Side-chain replacements in a nanobody directed at a bacterial GTPase

The target was a GTPase from Alphaproteobacteria, or possibly one domain of it. The site considered here was a surface formed by several helices and neighbouring loops, with both hydrophobic and charged side chains.

Target sequence: MTSFVHLIEGDSAEARRARIADLARSSRNPPLILTETGDVPCTPLDWLMGPGCTCCLPDSHPRQRLLRAASQPLAMRILIDAGPPAVADRIIAILRAMPVRLHISILGT

Starting nanobody sequence: EVQLVESGGGLVQPGGSLRLSCAASGSIANMLLMAWYRQAPGKGRELVAGILSDGYTGYADSVKGRFTISRDNAKNTLYLQMNSLRPEDTAVYYCAFLKEGLHPSEDGLYWGQGTLVTVSS

Computed backbone of the complex, before any changes:
């Protein structure tokens, strides 16, 4: 039960959104999309603020959404809008500290 | 412990400008992330803009090109320059600072009390 996480990184928000849309279209199973305009609206910086941030209900925060998806019996495919490389690096550190098994890949734009 | 006080809110006409300030009681040089959030009536609090310790900035799509986040480490102050204001920018604006701990579970999160911005003709 290992979920597959793709972090889309790059300096342009428009380019990251386009890359995510392309990846989502190429999948027969709908992925969980963690972008400002995806399944759970969030920015790359919301990852850093922790689930106690009042911008998101606790169940809607990207960390909590990912943890719930990755705890399912079936493997999940997850796409993350990770922002520029400096933000993406911090998101990776957060993901590696989570109590779930993840296969993490980084995709540029 | 760091205390945060926002100021600079007020009533402004559409198309106008305001600059918000967030004064910290201690050094901001070591903060991992400093951010502005806002909460409109009947809505959840949302990220407006953030600045990372290395200087990278991020903005919500709704404010890109109109708002600018900046900081002054010597004054321990975070700023939000808001231009071309619209009625939908009406909200209470909060600053938030995140200090990195040894582990992510030990991060320190600090919030201000908020400052009201009203954009109305």
């Amino acid at each position: 039960m290992t979920s597959f996480v793709h972090l889309i990184e790059g300096d342009s928000a428009e380019a990251r959104r386009a890359r995510i849309a392309d990846l989502a279209r190429s999948s027969r199973n709908p992925p969980l999309i963690l972008t400002e305009t995806g399944d759970v609206p969030c920015t790359p910086l919301d990852w850093l603020m922790g689930p106690g941030c009042t911008c998101c209900l606790p169940d809607s925060h990207p960390r909590q959404r990912l943890l719930r998806a990755a705890s399912q019996p079936l493997a999940m495919r997850i796409l993350i809008d990770a922002g520029p490389p400096a933000v993406a690096d911090r998101i990776i550190a957060i993901l590696r500290a989570m109590p779930v098994r993840l296969h993490i890949s980084i995709l540029g734009t | 412990e760091v205390q945060l006080v926002e100021s600079g809110g007020g009533l402004v006409q559409p198309g106008g400008s305001l600059r918000l300030s967030c004064a910290a009681s201690g050094s901001i040089a070591n903060m991992l992330l400093m951010a502005w959030y806002r909460q409109a009536p009947g809505k959840g609090r949302e990220l407006v803009a953030g600045i990372l310790s290395d200087g990278y900035t991020g903005y919500a799509d709704s404010v890109k090109g109109r708002f600018t986040i900046s900081r002054d480490n010597a004054k321990n102050t975070l700023y939000l320059q808001m231009n071309s204001l619209r009625p939908e920018d009406t909200a209470v604006y909060y600053c938030a600072f995140l200090k990195e701990g040894l582990h992510p579970s030990e991060d320190g999160l600090y919030w201000g009390q908020g400052t009201l911005v009203t954009v109305s003709s």

All structures and effects on binding were computed rather than measured, and they may be mistaken. Residues are numbered sequentially along each chain, not by an antibody convention. Each mutant was made from, and compared with, the best design so far, called the incumbent.

The first mutant carried Gly50Asn in CDR2, the nanobody's second binding loop. The starting design could not be placed reliably on the target, so the glycine had no assignable partners. The mutant underperformed in silico and was set aside. Its placement was also uncertain, leaving no contacts to explain the result.

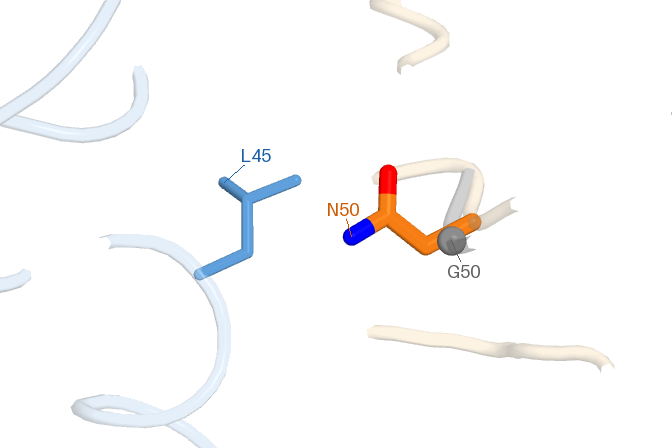
Gly50Asn near target Leu45, with the old side chain gray, the new one orange and target residues blue, as in all close-ups. Each close-up shows one of several predicted models, with close polar atoms joined by dashes; only those that persist from model to model count as bonds in the text.

Tyr56Trp altered another CDR2 residue whose contacts in the starting design were unknown. This replacement was predicted to strengthen binding, and the mutant became the incumbent. The nanobody now adopted a defined position, with Trp56 against target Leu45 and Pro84. The larger indole ring probably covered these nonpolar side chains more fully than tyrosine could.

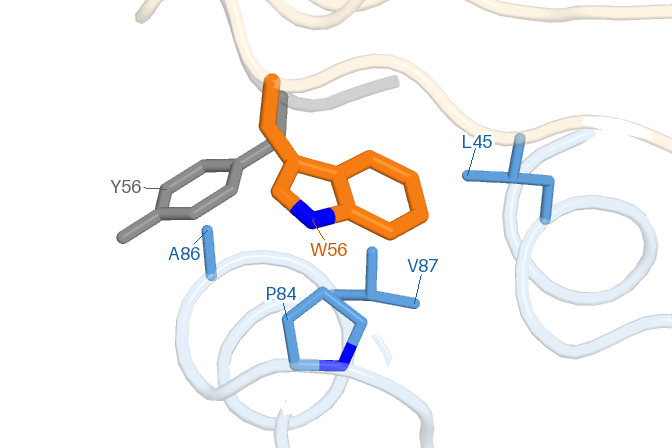
Tyr56Trp with target Leu45, Pro84, Ala86 and Val87.

In CDR3, Asp107Gly removed a carboxylate that formed a salt bridge with target Arg90. The change was expected to reduce affinity sharply, and no dependable binding geometry remained. Loss of the charge pair was the likely cause, although glycine may also have loosened the loop.

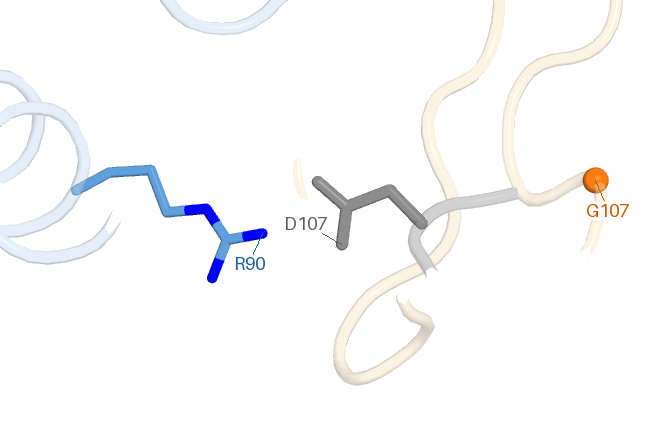
Asp107Gly overlaid on the incumbent's pose, beside target Arg90.

Glu100Asp and Leu109Trp were introduced together in CDR3. Glu100 lay against target Arg90 and paired with its charge, while Leu109 rested on target Met49. The double mutant came out far behind in the prediction and lacked a settled orientation. Aspartate keeps the charge but has less reach, and tryptophan needs much more room than leucine, so either could have disturbed the fit.

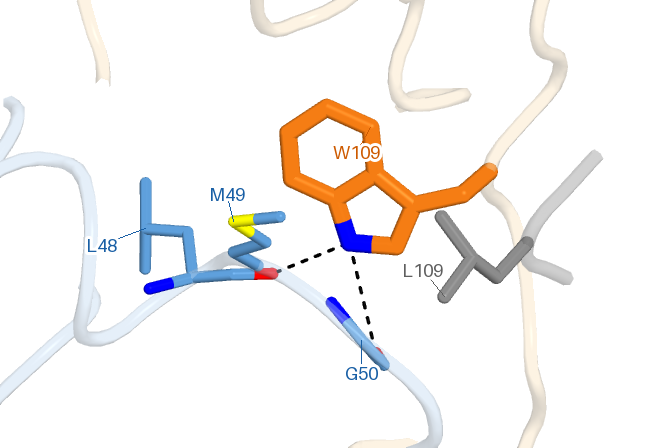
Leu109Trp with target Leu48, Met49 and Gly50.

Pro104Asp replaced a CDR3 proline that sat against Ala93 and Ile94 on a target helix. It was predicted to weaken binding, and the mutant could not be positioned with confidence. Proline restrains the backbone while offering a compact nonpolar surface, and aspartate presumably supplied neither property.

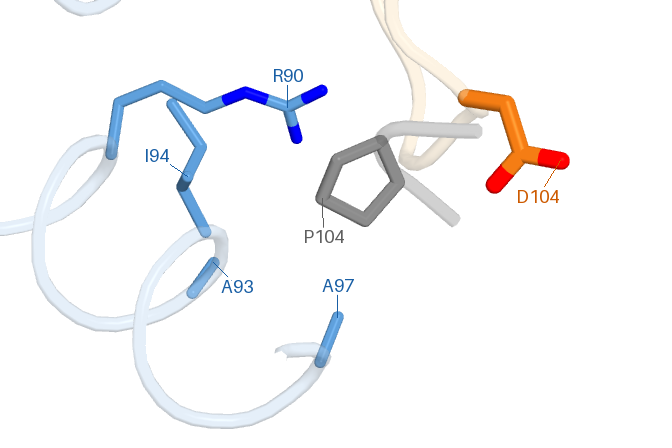
Pro104Asp superimposed on the incumbent's pose, with target Arg90, Ala93, Ile94 and Ala97.

The next replacement was Leu33His in CDR1, where the leucine nestled among target Leu45, Leu48 and Met49. This mutant underperformed badly in silico, and its interface could not be defined. A polar imidazole was probably a poor match for that hydrophobic patch, because burying it sacrifices hydrogen bonds to water that such neighbours can hardly replace.

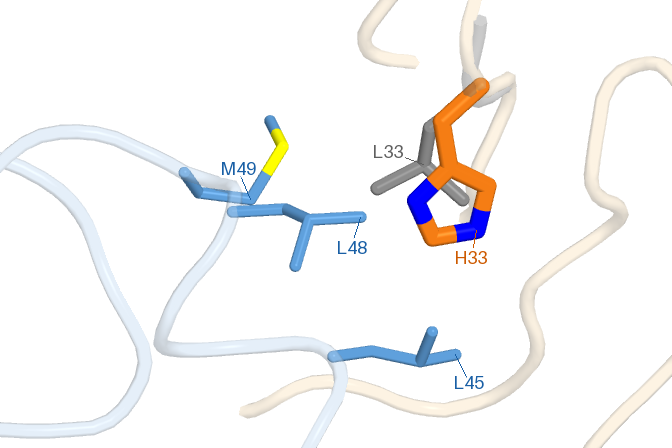
Leu33His laid over the incumbent's pose, with target Leu45, Leu48 and Met49.

Another mutant combined Leu32Phe in CDR1 with Glu100Lys in CDR3. Both original residues touched target Arg90, and the glutamate also formed a salt bridge with it. The pair was predicted to stabilize the complex greatly, and both replacements joined Trp56 in the incumbent.

Phe32 reached target Leu48 and Ala86 as well as Arg90. Lys100 still lay along Arg90, although this brought like charges close together. Nearby in the nanobody, the Gly101 backbone gained a hydrogen bond to that arginine, and Pro104 also came into contact with it. Wider hydrophobic coverage and a better-seated CDR3 may have outweighed the lost salt bridge, but neither replacement was tested alone, so the gain could be credited only to the pair.

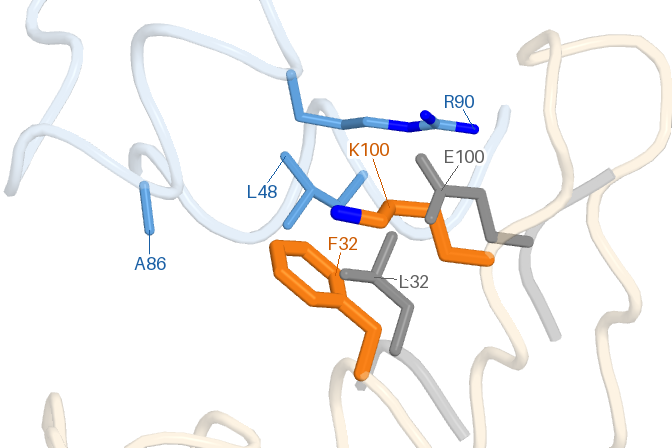
Leu32Phe and Glu100Lys with target Leu48, Ala86 and Arg90.

Leu98Met changed a CDR3 residue that only grazed target Leu48 and Met49. The mutant outperformed the incumbent in silico and took its place. Met98 fitted against target Leu48 and Arg90, and nanobody Ala96 gained contact with target Met49. The close approach between the charges of Lys100 and target Arg90 disappeared, as did the contact of Pro104 with that arginine. Methionine is unbranched and flexible, which may have let it reach surface that leucine could not.

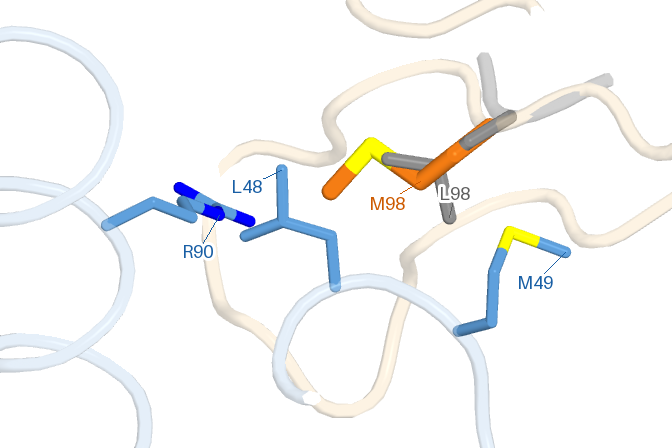
Leu98Met with target Leu48, Met49 and Arg90.

Pro104Asn put a neutral amide in place of the proline, which by now lay across target Ala93, Ile94 and Ala97. A large reduction in affinity was expected, and no reliable complex emerged. Since asparagine is uncharged, the earlier result with aspartate was unlikely to reflect charge alone. Both replacements exchanged a rigid nonpolar ring for a polar group.

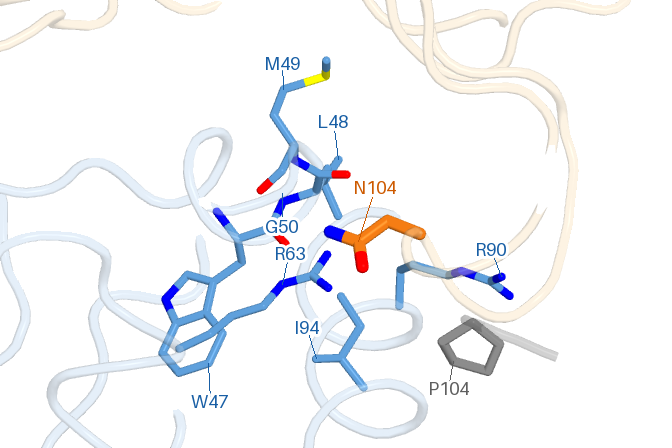
Pro104Asn overlaid on the incumbent's pose, with target Trp47, Leu48, Met49, Gly50, Arg63, Arg90 and Ile94.

Asp107Trp exchanged the nanobody's salt-bridge partner for target Arg90 for a large aromatic residue. The replacement was predicted to destabilize the complex severely, and the binding mode became uncertain. Tryptophan can stack against arginine, but here it apparently could not stand in for a negative charge.

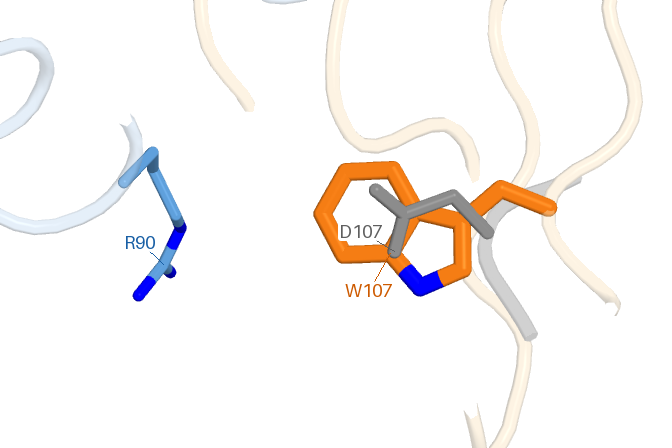
Asp107Trp beside target Arg90.

At the end of CDR3, Tyr110Trp enlarged a residue that made only glancing contact with target Met49. The prediction was essentially unchanged, and the incumbent kept its tyrosine. Trp110 likewise just brushed Met49. Framework Arg45 of the nanobody gained a hydrogen bond to target Thr54 and a contact with Cys55, without evident net benefit. Position 110 probably lay too near the rim for ring size to matter much.

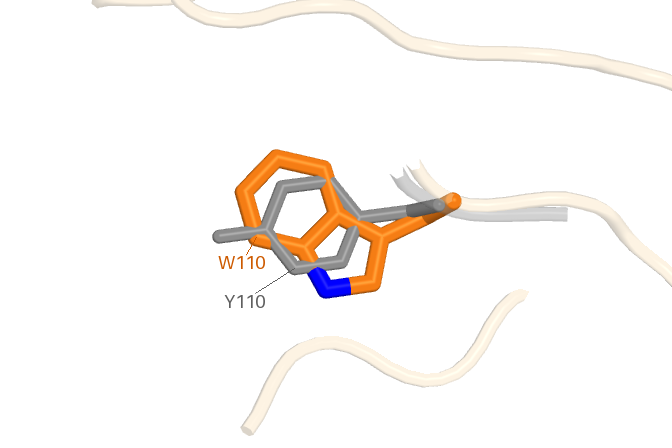
Tyr110Trp, with no target residue near enough to be drawn.

Phe32Tyr was then paired with Phe97Leu. In CDR1, Phe32 rested on target Leu48 and Ala86, whereas Phe97 in CDR3 only skimmed target Met49. Together the replacements were predicted to weaken binding greatly, and they left no trustworthy placement. The added hydroxyl may have been unwelcome in a nonpolar contact, or the smaller leucine may have deprived CDR3 of internal support. These possibilities could not be separated.

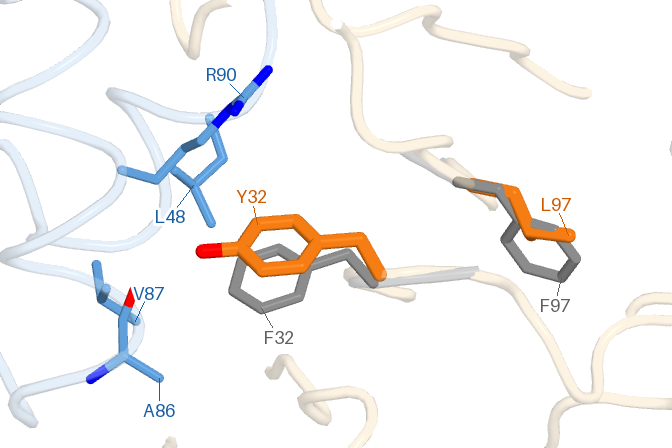
Phe32Tyr and Phe97Leu superimposed on the incumbent's pose, with target Leu48, Ala86, Val87 and Arg90.

Gly101Leu added a side chain where the CDR3 backbone hydrogen-bonded to target Arg90. In the prediction this mutant fell far behind, and its contacts could not be assigned. Glycine takes little space and permits backbone angles that other residues resist, so leucine plausibly crowded the site or reshaped the loop. A contact made through the backbone can still depend on the residue's identity.

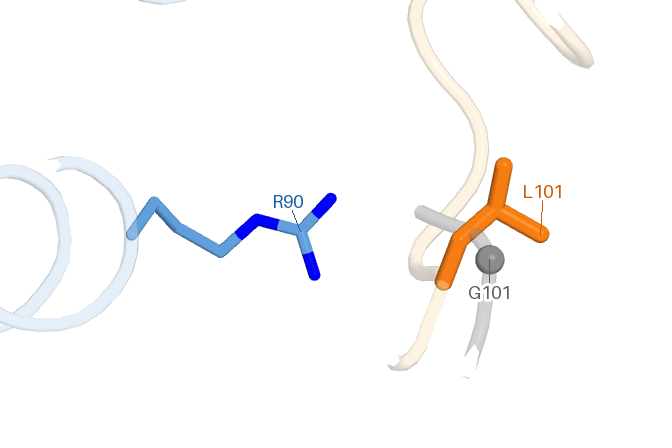
Gly101Leu beside target Arg90.

With Pro104Leu, an aliphatic side chain replaced the ring that touched target Ala93, Ile94 and Ala97. The mutant underperformed by a wide margin in silico. Of those partners Leu104 kept only Ile94, while its backbone formed a hydrogen bond to target Arg63. Elsewhere, nanobody Phe32 met target Arg90, Leu102 met target Ala93, and Lys64 formed a salt bridge with target Glu14.

CDR1, however, partly withdrew from the hydrophobic patch: Phe32 lost target Leu48, and Leu33 lost target Leu48 and Met49. This suggested that the proline helped set the position of the whole nanobody, and that scattered new contacts could not repay losses at the centre.

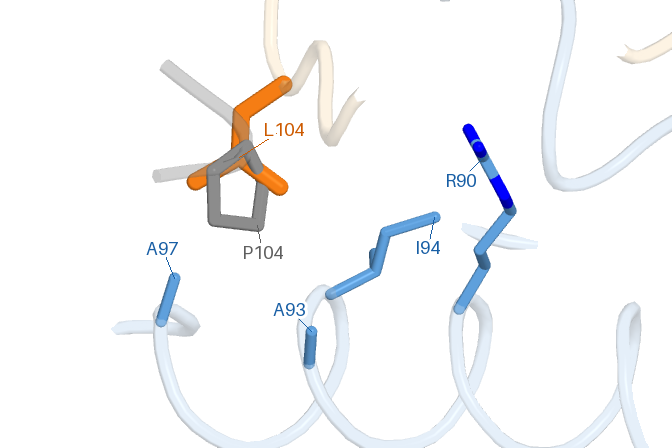
Pro104Leu with target Arg90, Ala93, Ile94 and Ala97.

Asp107Gln substituted a longer, neutral amide for the carboxylate paired with target Arg90. It was expected to reduce affinity substantially. Gln107 found no lasting partner on the target. Although nanobody Phe32 gained contact with Arg90, Met98 and Lys100 both parted from that arginine, and Leu33 lost target Met49. The salt bridge may therefore have held Arg90 where other nanobody residues could gather around it.

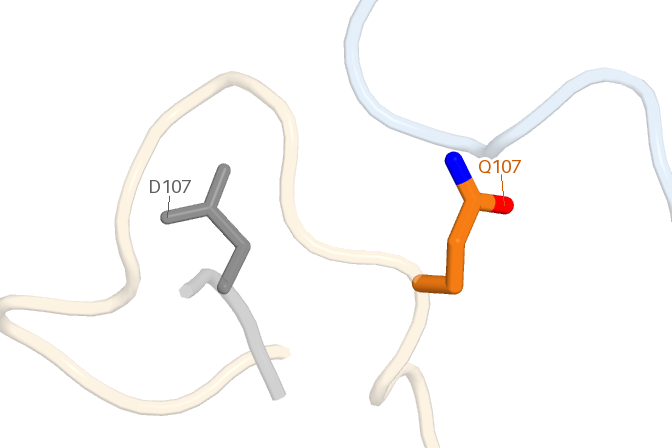
Asp107Gln with the incumbent laid onto the mutant's pose and no target residue close enough to show.

Trp56Ile and Pro104Val placed beta-branched residues in CDR2 and CDR3. The tryptophan had covered target Leu45 and Pro84, and the proline target Ala93, Ile94 and Ala97. The combination was predicted to destabilize the complex markedly and gave no well-defined arrangement. Both positions stayed hydrophobic, so the loss of the broad indole, of the proline's rigid shape, or of both probably accounted for the decline.

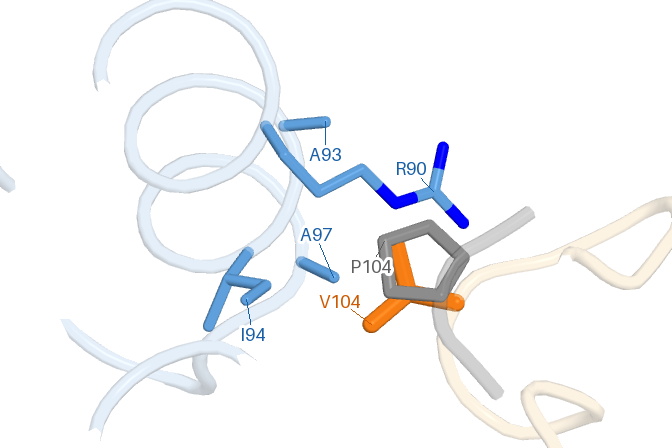
Pro104Val laid over the incumbent's pose, with target Arg90, Ala93, Ile94 and Ala97.

Pro104Trp introduced the largest side chain where the proline met target Ala93, Ile94 and Ala97. This mutant came out far behind in the prediction, with no convincing position on the target. As with the other replacements at this position, losing proline's compact shape and backbone restraint was the likely cause, and extra nonpolar surface did not compensate.

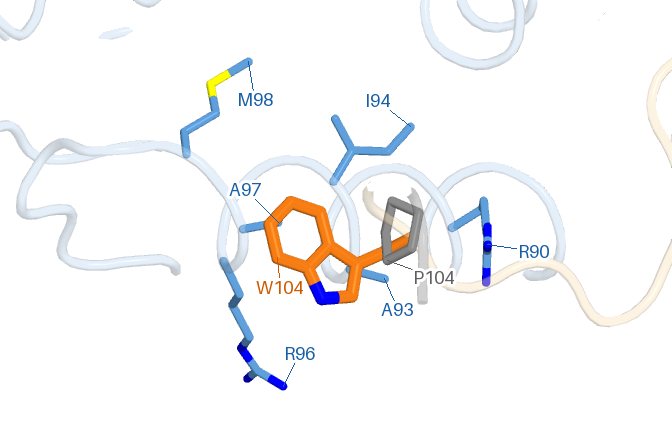
Pro104Trp overlaid on the incumbent's pose, with target residues Arg90, Ala93, Ile94, Arg96, Ala97 and Met98.

The best design overall carried Leu32Phe, Tyr56Trp, Leu98Met and Glu100Lys. It far outperformed the starting nanobody in silico, and its interface was modelled with confidence.

Final nanobody sequence: EVQLVESGGGLVQPGGSLRLSCAASGSIANMFLMAWYRQAPGKGRELVAGILSDGWTGYADSVKGRFTISRDNAKNTLYLQMNSLRPEDTAVYYCAFMKKGLHPSEDGLYWGQGTLVTVSS

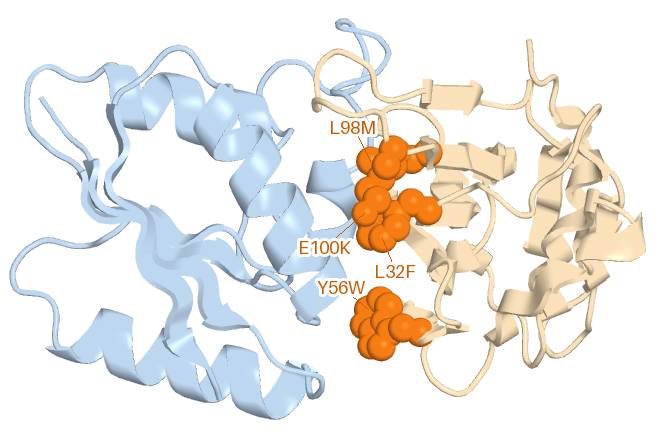
The final complex, with the target pale blue, the nanobody pale orange and the side chains that differ from the start shown as orange spheres.

Against this target, the predictions favored hydrophobic coverage of Leu45, Leu48 and Met49 and of the neighbouring Pro84, Ala86 and Val87. The nanobody's loops supplied it through Phe32, Leu33, Leu52, the broad ring of Trp56, Ala96, the flexible Met98 and Leu109. Framework Tyr37, Leu47 and Trp111 extended that surface. Tyr37 also hydrogen-bonded to target Asp46, and framework Asp61 paired with target Arg17 despite lying near target Glu36, although these framework positions were never varied.

Along the target helix bearing Arg90, the predictions favored a CDR3 with a carboxylate at 107, glycine at 101 for the backbone hydrogen bond, and proline at 104 against target Ala93, Ile94 and Ala97. Long side chains at 98 and 100 lay against the arginine, though lysine at 100 was supported only in company with Phe32. The changes to avoid, as computed, were neutralizing Asp107, adding bulk at Gly101, putting a polar ring at Leu33, and exchanging Pro104 for either a polar or a larger hydrophobic residue.